# Substitutions in a minibinder against inorganic pyrophosphatase

The target was inorganic pyrophosphatase from *Leifsonia xyli* subsp. *xyli*.

Target sequence: MTAYDVVIEIPKGSRNKYEVDHETGRVYLDRVLFTAFVYPADYGFFENTLGDDGDPLDVLVLLEYPVFPGVGIKVRPVGVLKMSDEAGGDAKIIAVQHKDPRWQHIQDVNDIPEYTRKEIEHFFARYKDLEPGKFVTIEGWGDAAEAEKIVQAGFANLEAQGH

Starting binder sequence: QNEYPFTPEEYREIRRMFQEAIKRGDGELARRLRRLKRRAEREGPGSPAARELRRLLRRWRAR

Structure prediction before any mutation:
């Protein structure tokens, strides 16, 4: 079972949108969300990946207790939420801790509790509603195999750039 | 102000330019685009990084 390194930027429950500078590791406050929403899971990125837009791939890690910004976690993907925004297509990988036996019952997208999926979906569909010119259209969920393919493509994109 | 420094159309063009750079193996351009985009998002729409990236887009369109 493949484990991936991610860095958490925004803890579950945060209205603050923190950002980790990928070059320095420094944590910045990007903005406070305009809506009275909080992040529904710990949010960050896969180290050493590039998405189609040149940013690292995004992840939501399902944790019982949130971690603070900058914390590294070894994870395994279990699903993906697909969407598009004002700048094009996007994907949020859903993951759990790689070796925590308390999470072994979550192996694939349909193992994620229904209302957890609905909450994540609702958050991303709506959280930009008060920001001018910004929007999100939810396109659906993919399973763990699709999530794994997206992550592998992210590593391949970075390799093609030439470290 | 937490506005994005580029319009949706500009973001789509940046994405296409990045994808073309990767396809052609132009790692220098790919890294430059990533760096400028991140700086522009942090510094705002009127920033030197945003202006530089727009200059690159104009040159890319002209090809």
């Amino acid at each position: 079972m493949t484990a991936y390194d991610v860095v958490i930027e925004i803890p579950k429950g945060s209205r603050n949108k923190y950002e980790v500078d990928h070059e320095t590791g420094r944590v910045y406050l990007d903005r406070v969300l305009f809506t009275a929403f909080v992040y529904p899971a710990d949010y960050g990125f896969f180290e050493n990946t590039l998405g189609d837009d040149g940013d690292p791939l995004d992840v939501l890690v399902l944790l019982e207790y949130p971690v603070f910004p900058g914390v590294g976690i070894k994870v395994r993907p279990v699903g993906v939420l697909k969407m598009s925004d004002e700048a094009g297509g996007d994907a949020k990988i859903i993951a759990v801790q790689h070796k925590d036996p308390r999470w072994q019952h979550i192996q694939d997208v349909n193992d994620i509790p229904e209302y957890t999926r609905k909450e994540i979906e609702h958050f991303f569909a709506r959280y930009k509603d008060l920001e001018p010119g910004k929007f999100v259209t939810i396109e659906g969920w993919g399973d763990a195999a699709e999530a794994e393919k997206i992550v592998q493509a992210g590593f391949a994109n970075l390799e093609a750039q030439g470290h | 102000q937490n506005e994005y420094p580029f319009t949706p159309e500009e973001y789509r063009e940046i994405r296409r330019m990045f994808q073309e750079a990767i396809k052609r193996g132009d790692g220098e351009l790919a890294r430059r685009l990533r760096r400028l985009k991140r700086r522009a998002e942090r510094e705002g729409p009127g920033s030197p990084a945003a202006r530089e990236l727009r200059r690159l887009l104009r040159r890319w369109r002209a090809r």

All structures and outcomes described here were computed rather than measured, and real binding may differ.

## 1. N2Q, R34L and K37L

The substitutions N2Q, R34L and K37L were predicted to be neutral for binding relative to the starting design. They lengthened an amide in the N-terminal loop and made two basic sites on helix 2 hydrophobic. Neither design could be placed reliably on the target, and the start remained the running best.

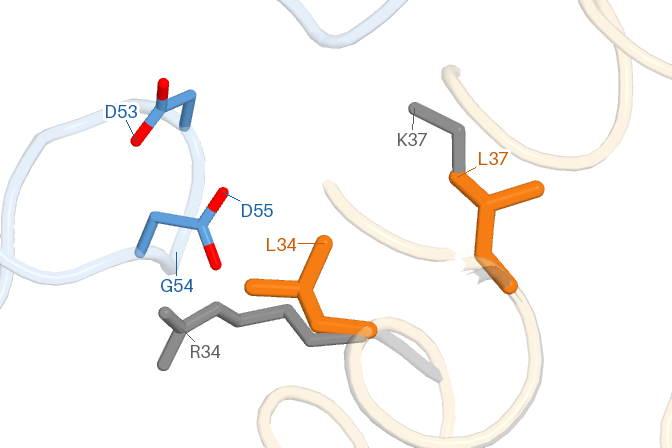
R34L and K37L near target D53, G54 and D55, with the old binder laid onto the new pose (old side chains gray, new orange, target residues blue). These views use one predicted model apiece and draw its polar contacts as dashes; some don't hold up in repeat predictions, and the text doesn't count them.

## 2. E3I and A30S

The E3I, A30S variant was predicted to associate slightly more readily than the running best. It traded a loop charge for a hydrophobic group and added a hydroxyl to helix 2. The pose remained uncertain, so no contact explained the gain. Both substitutions were carried forward.

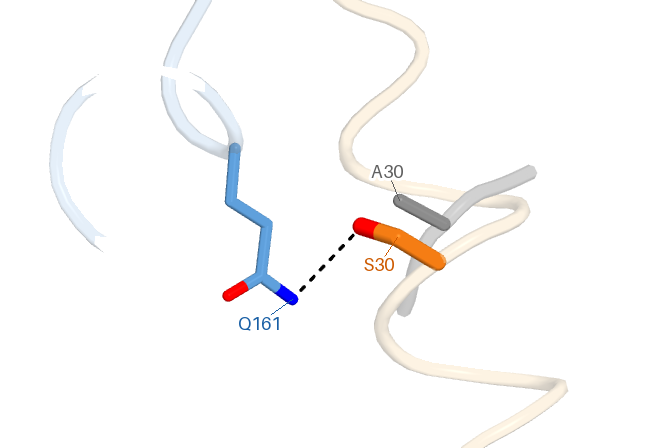
A30S beside target Q161.

## 3. I3E and R15N

In the computational screen, I3E with R15N was predicted to weaken binding. The first restored the loop glutamate, and the second removed a positive charge from helix 1. There was no dependable pose to interpret, and the pair was discarded.

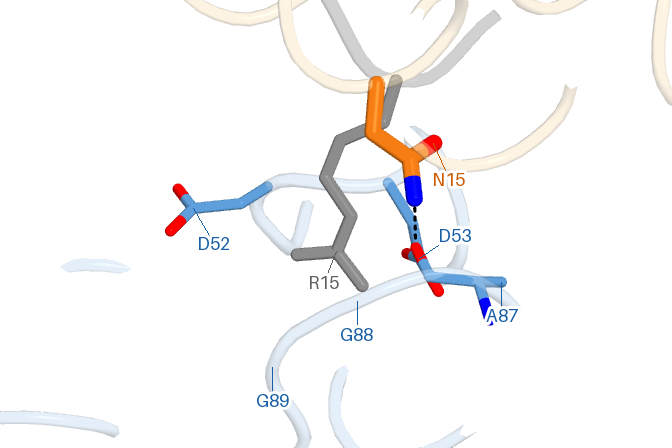
R15N near target D52, D53 and A87 to G89.

## 4. Y11I, I22L and G25L

Y11I, I22L and G25L were expected to be roughly neutral for binding. These aliphatic replacements in helix 1 and the following loop left the binder's placement unresolved, and none was kept.

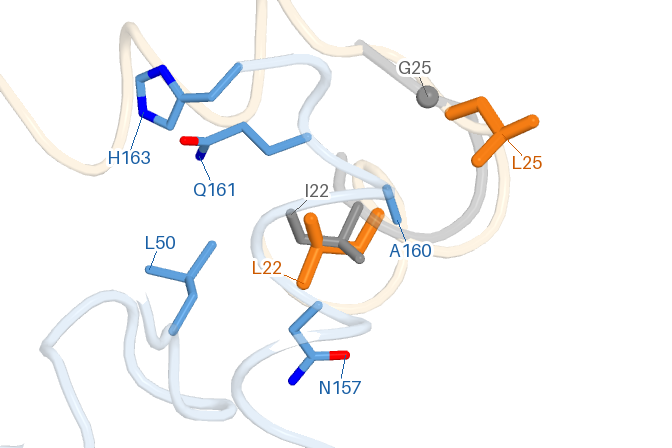
I22L and G25L near target L50, N157, A160 and Q161.

## 5. R15N, D26N and R31N

The variant carrying R15N, D26N and R31N was modelled as associating less readily than the running best, and was dropped. Asparagine replaced charged residues in helix 1, helix 2 and their connecting loop. Both trials containing R15N had now fared worse, although neither isolated it or gave a trustworthy pose.

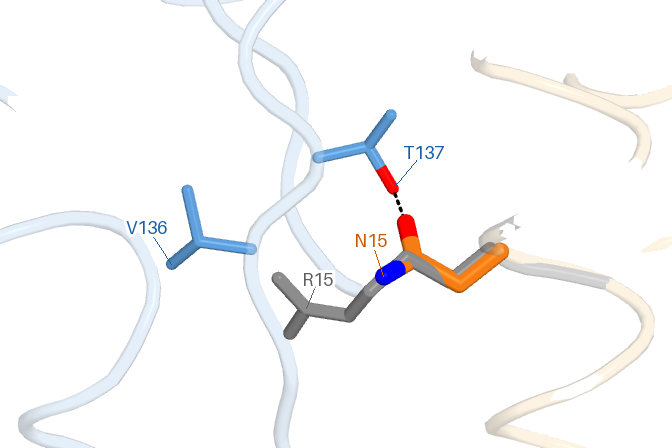
R15N near target V136 and T137, with the old binder laid onto the new pose.

## 6. D26Y and G27Q

D26Y with G27Q was predicted to leave binding about unchanged. Larger side chains at the entrance to helix 2 did not settle how the binder sat, and the running best was retained.

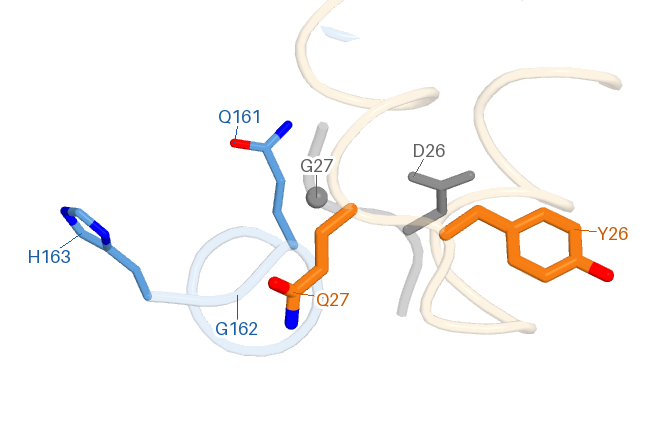
D26Y and G27Q near target Q161, G162 and H163.

## 7. R42L and R63Q

R42L and R63Q were predicted to benefit binding, and both were adopted. A credible pose emerged for the first time, with L42 on helix 2 resting against target Y28, while the terminal Q63 made no lasting contact. Leucine suits an aromatic surface, making R42L the likelier contributor, though it was not tested alone.

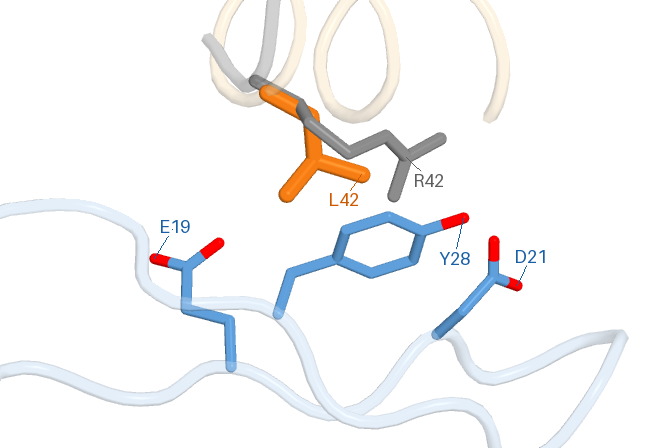
R42L near target E19, D21 and Y28.

## 8. I3R, R15H and R38Y

The I3R, R15H, R38Y variant was predicted to associate far less readily than the running best, and was rejected. Previously, binder I3 had lain against target R31, and binder R38 had hydrogen-bonded to target H22. Binder R15 had met target D52 and D53 and bonded to the G89 backbone. The defined pose was now lost. Histidine, shorter and mostly neutral, may have suited those aspartates poorly, but any of the substitutions could have contributed.

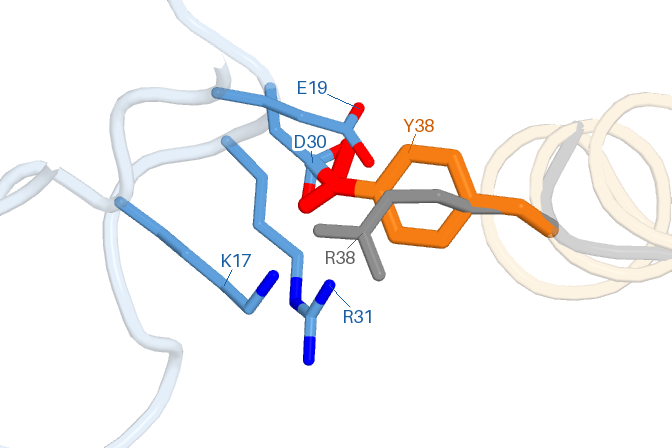
R38Y near target K17, E19, D30 and R31, with the old binder laid onto the new pose.

## 9. Q19H, R34E and R38H

Together, Q19H, R34E and R38H were predicted to weaken binding greatly, and were not kept. In the running best, Q19 grazed target D52, R38 engaged target H22, and R34 lay across target L50, G54 and P56, bonding to the G54 backbone. The variant had no reliable placement. Glutamate at position 34 could not donate that hydrogen bond and may have been repelled by the target's aspartate-rich loop.

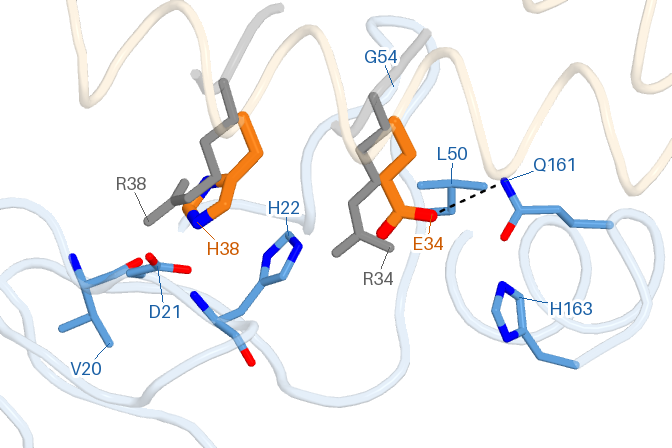
R34E and R38H near target H22, L50, G54 and Q161.

## 10. N2M and R15H

N2M with R15H was expected to be strongly detrimental to binding, and was discarded. The pose again became uncertain. Binder N2 had only brushed target P132, whereas R15 had spanned target D52, D53 and G89. Losing arginine's reach and charge was therefore the more plausible cause.

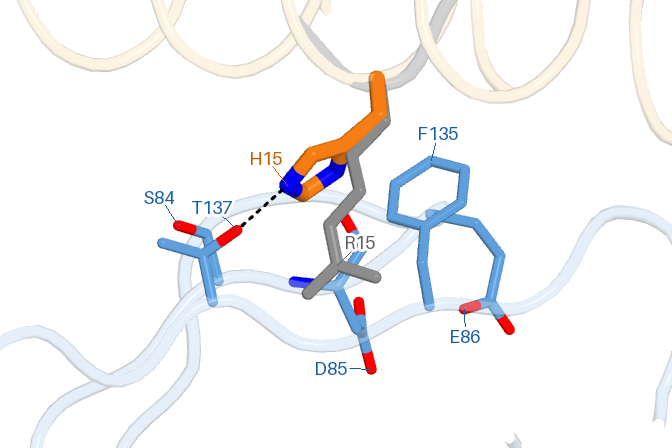
R15H near target D85, E86 and F135, with the old binder laid onto the new pose.

## 11. Q19Y and I22E

The Q19Y, I22E variant was modelled as associating much less readily than the running best, and was set aside. On helix 1, Q19 had lightly touched target D52, and I22 target G51 and N157. Such marginal contacts did little to explain why the pose was lost, although a new carboxylate near the acidic loop may have been unfavorable.

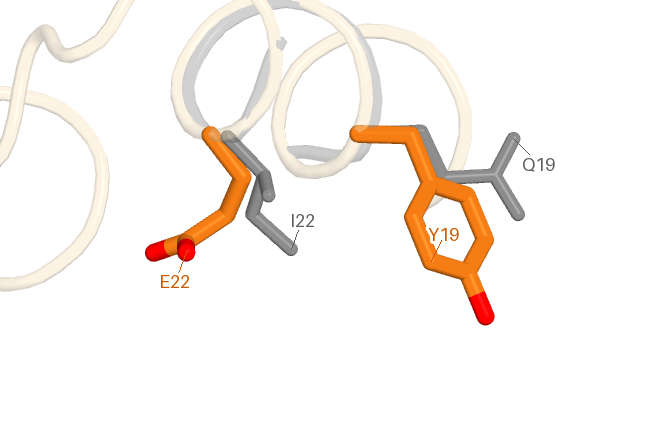
I22E and Q19Y, with the old binder laid onto the new pose and no target residue close enough to draw.

## 12. G27H and R38T

In the computational screen, G27H with R38T probably weakened binding, and neither was kept. Where binder G27 had scarcely reached target Q161, H27 contacted Q161 and G162 and bonded to the A160 and Q161 backbones. However, T38 lost the arginine's hold on target H22, and binder F18 lost contact with target L50. These losses, with that of the bond from binder R34 to target G54, may have outweighed the gains.

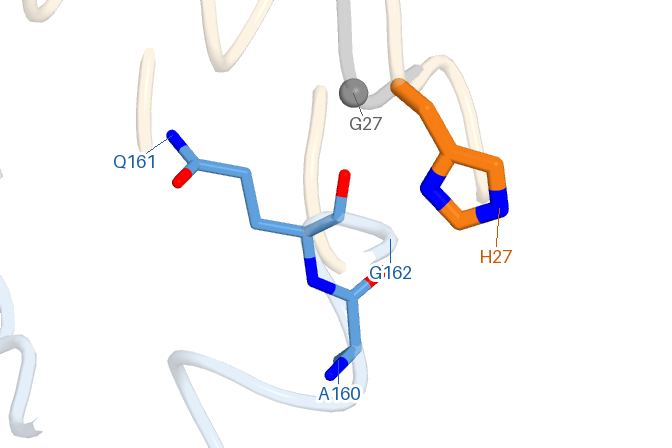
G27H beside target A160, Q161 and G162.

## 13. I22L, R38H and E41K

I22L, R38H and E41K were predicted to be beneficial for binding, giving a new running best. L22 settled against the target helix at N157 and Q161, which isoleucine had only skimmed. H38 kept contact with target H22, now bonding to its backbone, and also met D21. Binder E41 had sat near the like-charged target D55, whereas K41 lay against target E19, albeit close to the positive K17.

Salt bridges also formed from binder K37 and R39 to target D53 and D21, respectively. Closer packing and better charge matching plausibly shared the credit. The presence of R38H here suggested that it was not the main liability in trial 9.

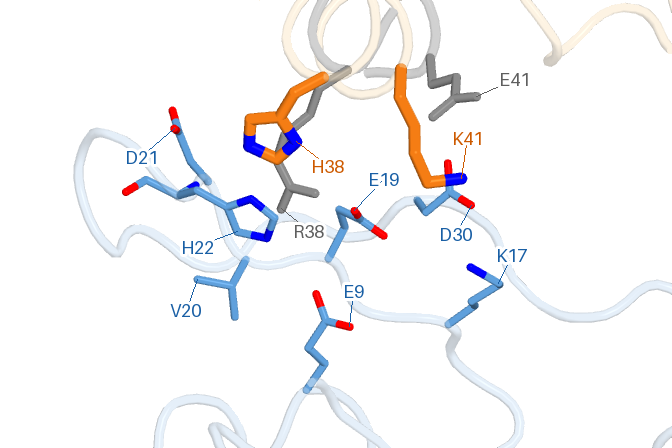
R38H and E41K near target K17, E19, D21 and H22.

## 14. G27T and K41E

The G27T, K41E variant was predicted to associate far less readily than the running best, and was rejected. T27 made fuller contact with target Q161 than glycine had, but binder L22 lost its own contact there. E41 gave up target E19 and again approached D55. The result was consistent with acidic surroundings favoring lysine, although G27T may also have mattered.

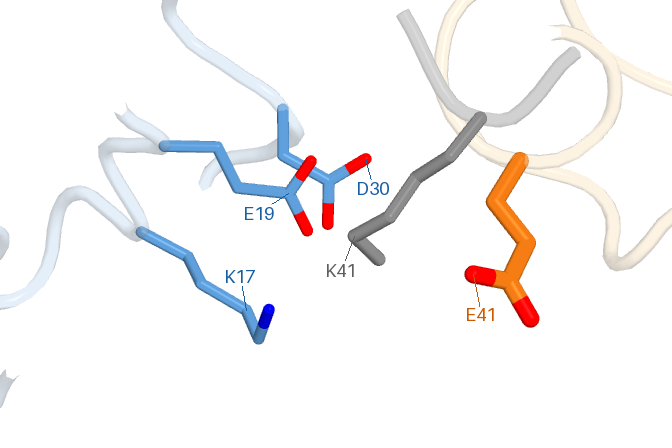
K41E near target K17, E19 and D30.

## 15. R12W and F18Y

R12W with F18Y was predicted to weaken binding, and both helix 1 substitutions were dropped. W12 still touched target A87 but lacked arginine's hydrogen bond to the E86 backbone. Y18 stayed on target D52 to G54 and gained a bond to Q161, but lost phenylalanine's contact with L50. Either the missing backbone bond or the reduced hydrophobic packing could have been responsible.

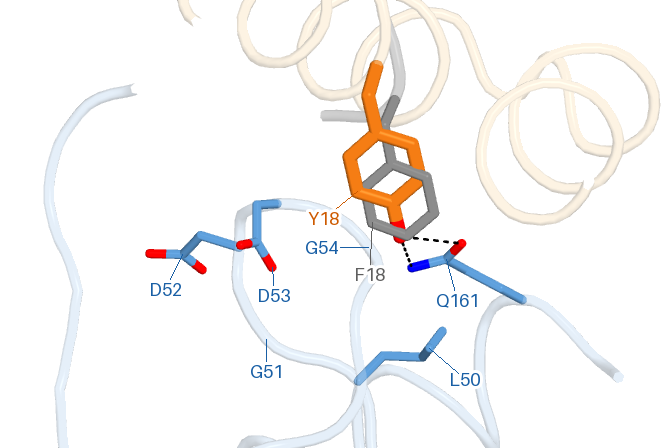
F18Y near target L50 to G54 and Q161.

## 16. F18W and L33I

F18W and L33I were expected to benefit binding, and both were carried forward. Like phenylalanine, W18 covered target L50, D52, D53 and G54, while position 33 made no persistent contact before or after. Binder L22 gained target A160 and binder R34 regained its bond to the target G54 backbone, although binder K37 lost its salt bridge to target D53. The larger ring may have fitted the loop better, but an indirect effect of L33I could not be excluded.

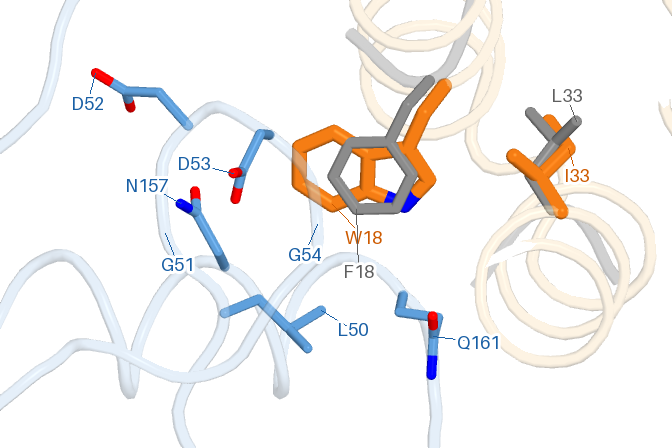
F18W and L33I, with target L50 to G54, N157 and Q161.

## 17. W18F, H38R and P48R

The W18F, H38R, P48R variant was modelled as associating less readily than the running best, and was not adopted. F18 touched the same residues as tryptophan, R38 bonded to target H22 and the V20 backbone, and position 48 on helix 3 stayed out of the interface. Salt bridges from binder R35 to target E23 and from binder R39 to target D21 disappeared, perhaps costing more than the new hydrogen bonds returned.

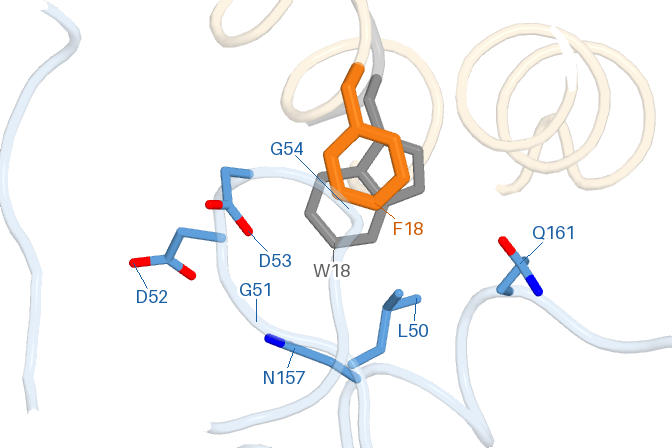
W18F near target L50 to G54, N157 and Q161.

## 18. Y4S and K41N

Y4S with K41N was predicted to weaken binding, and the running best stood. In the binder's N-terminal loop, Y4 had hydrogen-bonded to target R31 and E131 and lain against E131 and K134, whereas serine only brushed K134. N41 lost lysine's salt bridge to target E19, and binder H38 and R39 disengaged from target H22 and D21. Both replacements were plausibly too short for their sites, and asparagine also lacked the matching charge.

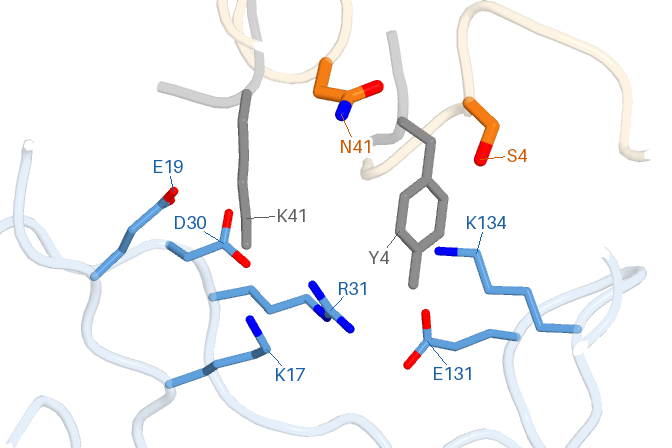
Y4S and K41N near target E19, R31, E131 and K134.

## The resulting design and the target's preferences

The best design overall came from trial 16 and carried E3I, F18W, I22L, A30S, L33I, R38H, E41K, R42L and R63Q. It was predicted to bind far better than the start, with moderate confidence in its interface.

Final binder sequence: QNIYPFTPEEYREIRRMWQEALKRGDGELSRRIRRLKHRAKLEGPGSPAARELRRLLRRWRAQ

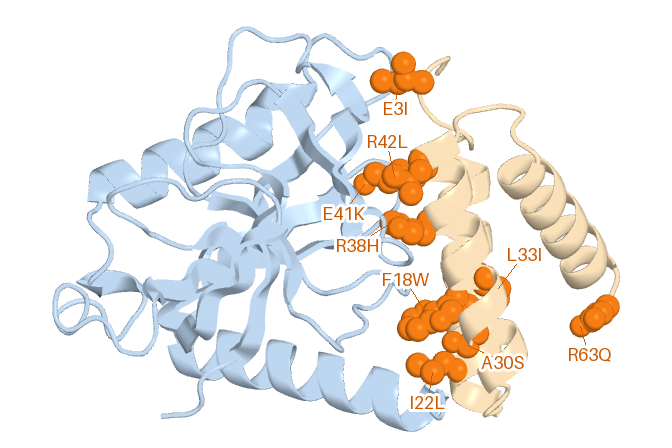
The final complex, with the target pale blue, the binder pale orange and side chains that differ from the start as orange spheres.

The predictions favored a binder that met this largely acidic site with basic side chains and a few well-placed hydrophobic ones. On helix 1, this meant a large aromatic residue, W18, against target L50 and D52 to G54, and an aliphatic L22 against target N157, A160 and Q161. Long hydrogen-bond donors, R12 and R15, reached the target backbone at E86 and G89.

On helix 2, a small polar S30 bonded to target Q161, R34 to target G54 and Q161, and H38 to target H22. The basic R35, K37, R39 and K41 paired with target E23, D55, D21 and E19, respectively, while L42 now lay against target E19 and D21. In the binder's loop, I3 met target R31, and Y4 offered both a ring and a hydrogen bond to target E131.

The predictions disfavored variants with glutamate at binder positions 22, 34 or 41, with R12 or R15 replaced, or with Y4 and K41 shortened. Extra hydrogen bonds near target Q161 did not ensure improvement when other contacts were lost. Because every trial combined substitutions, these preferences for individual positions remained inferences.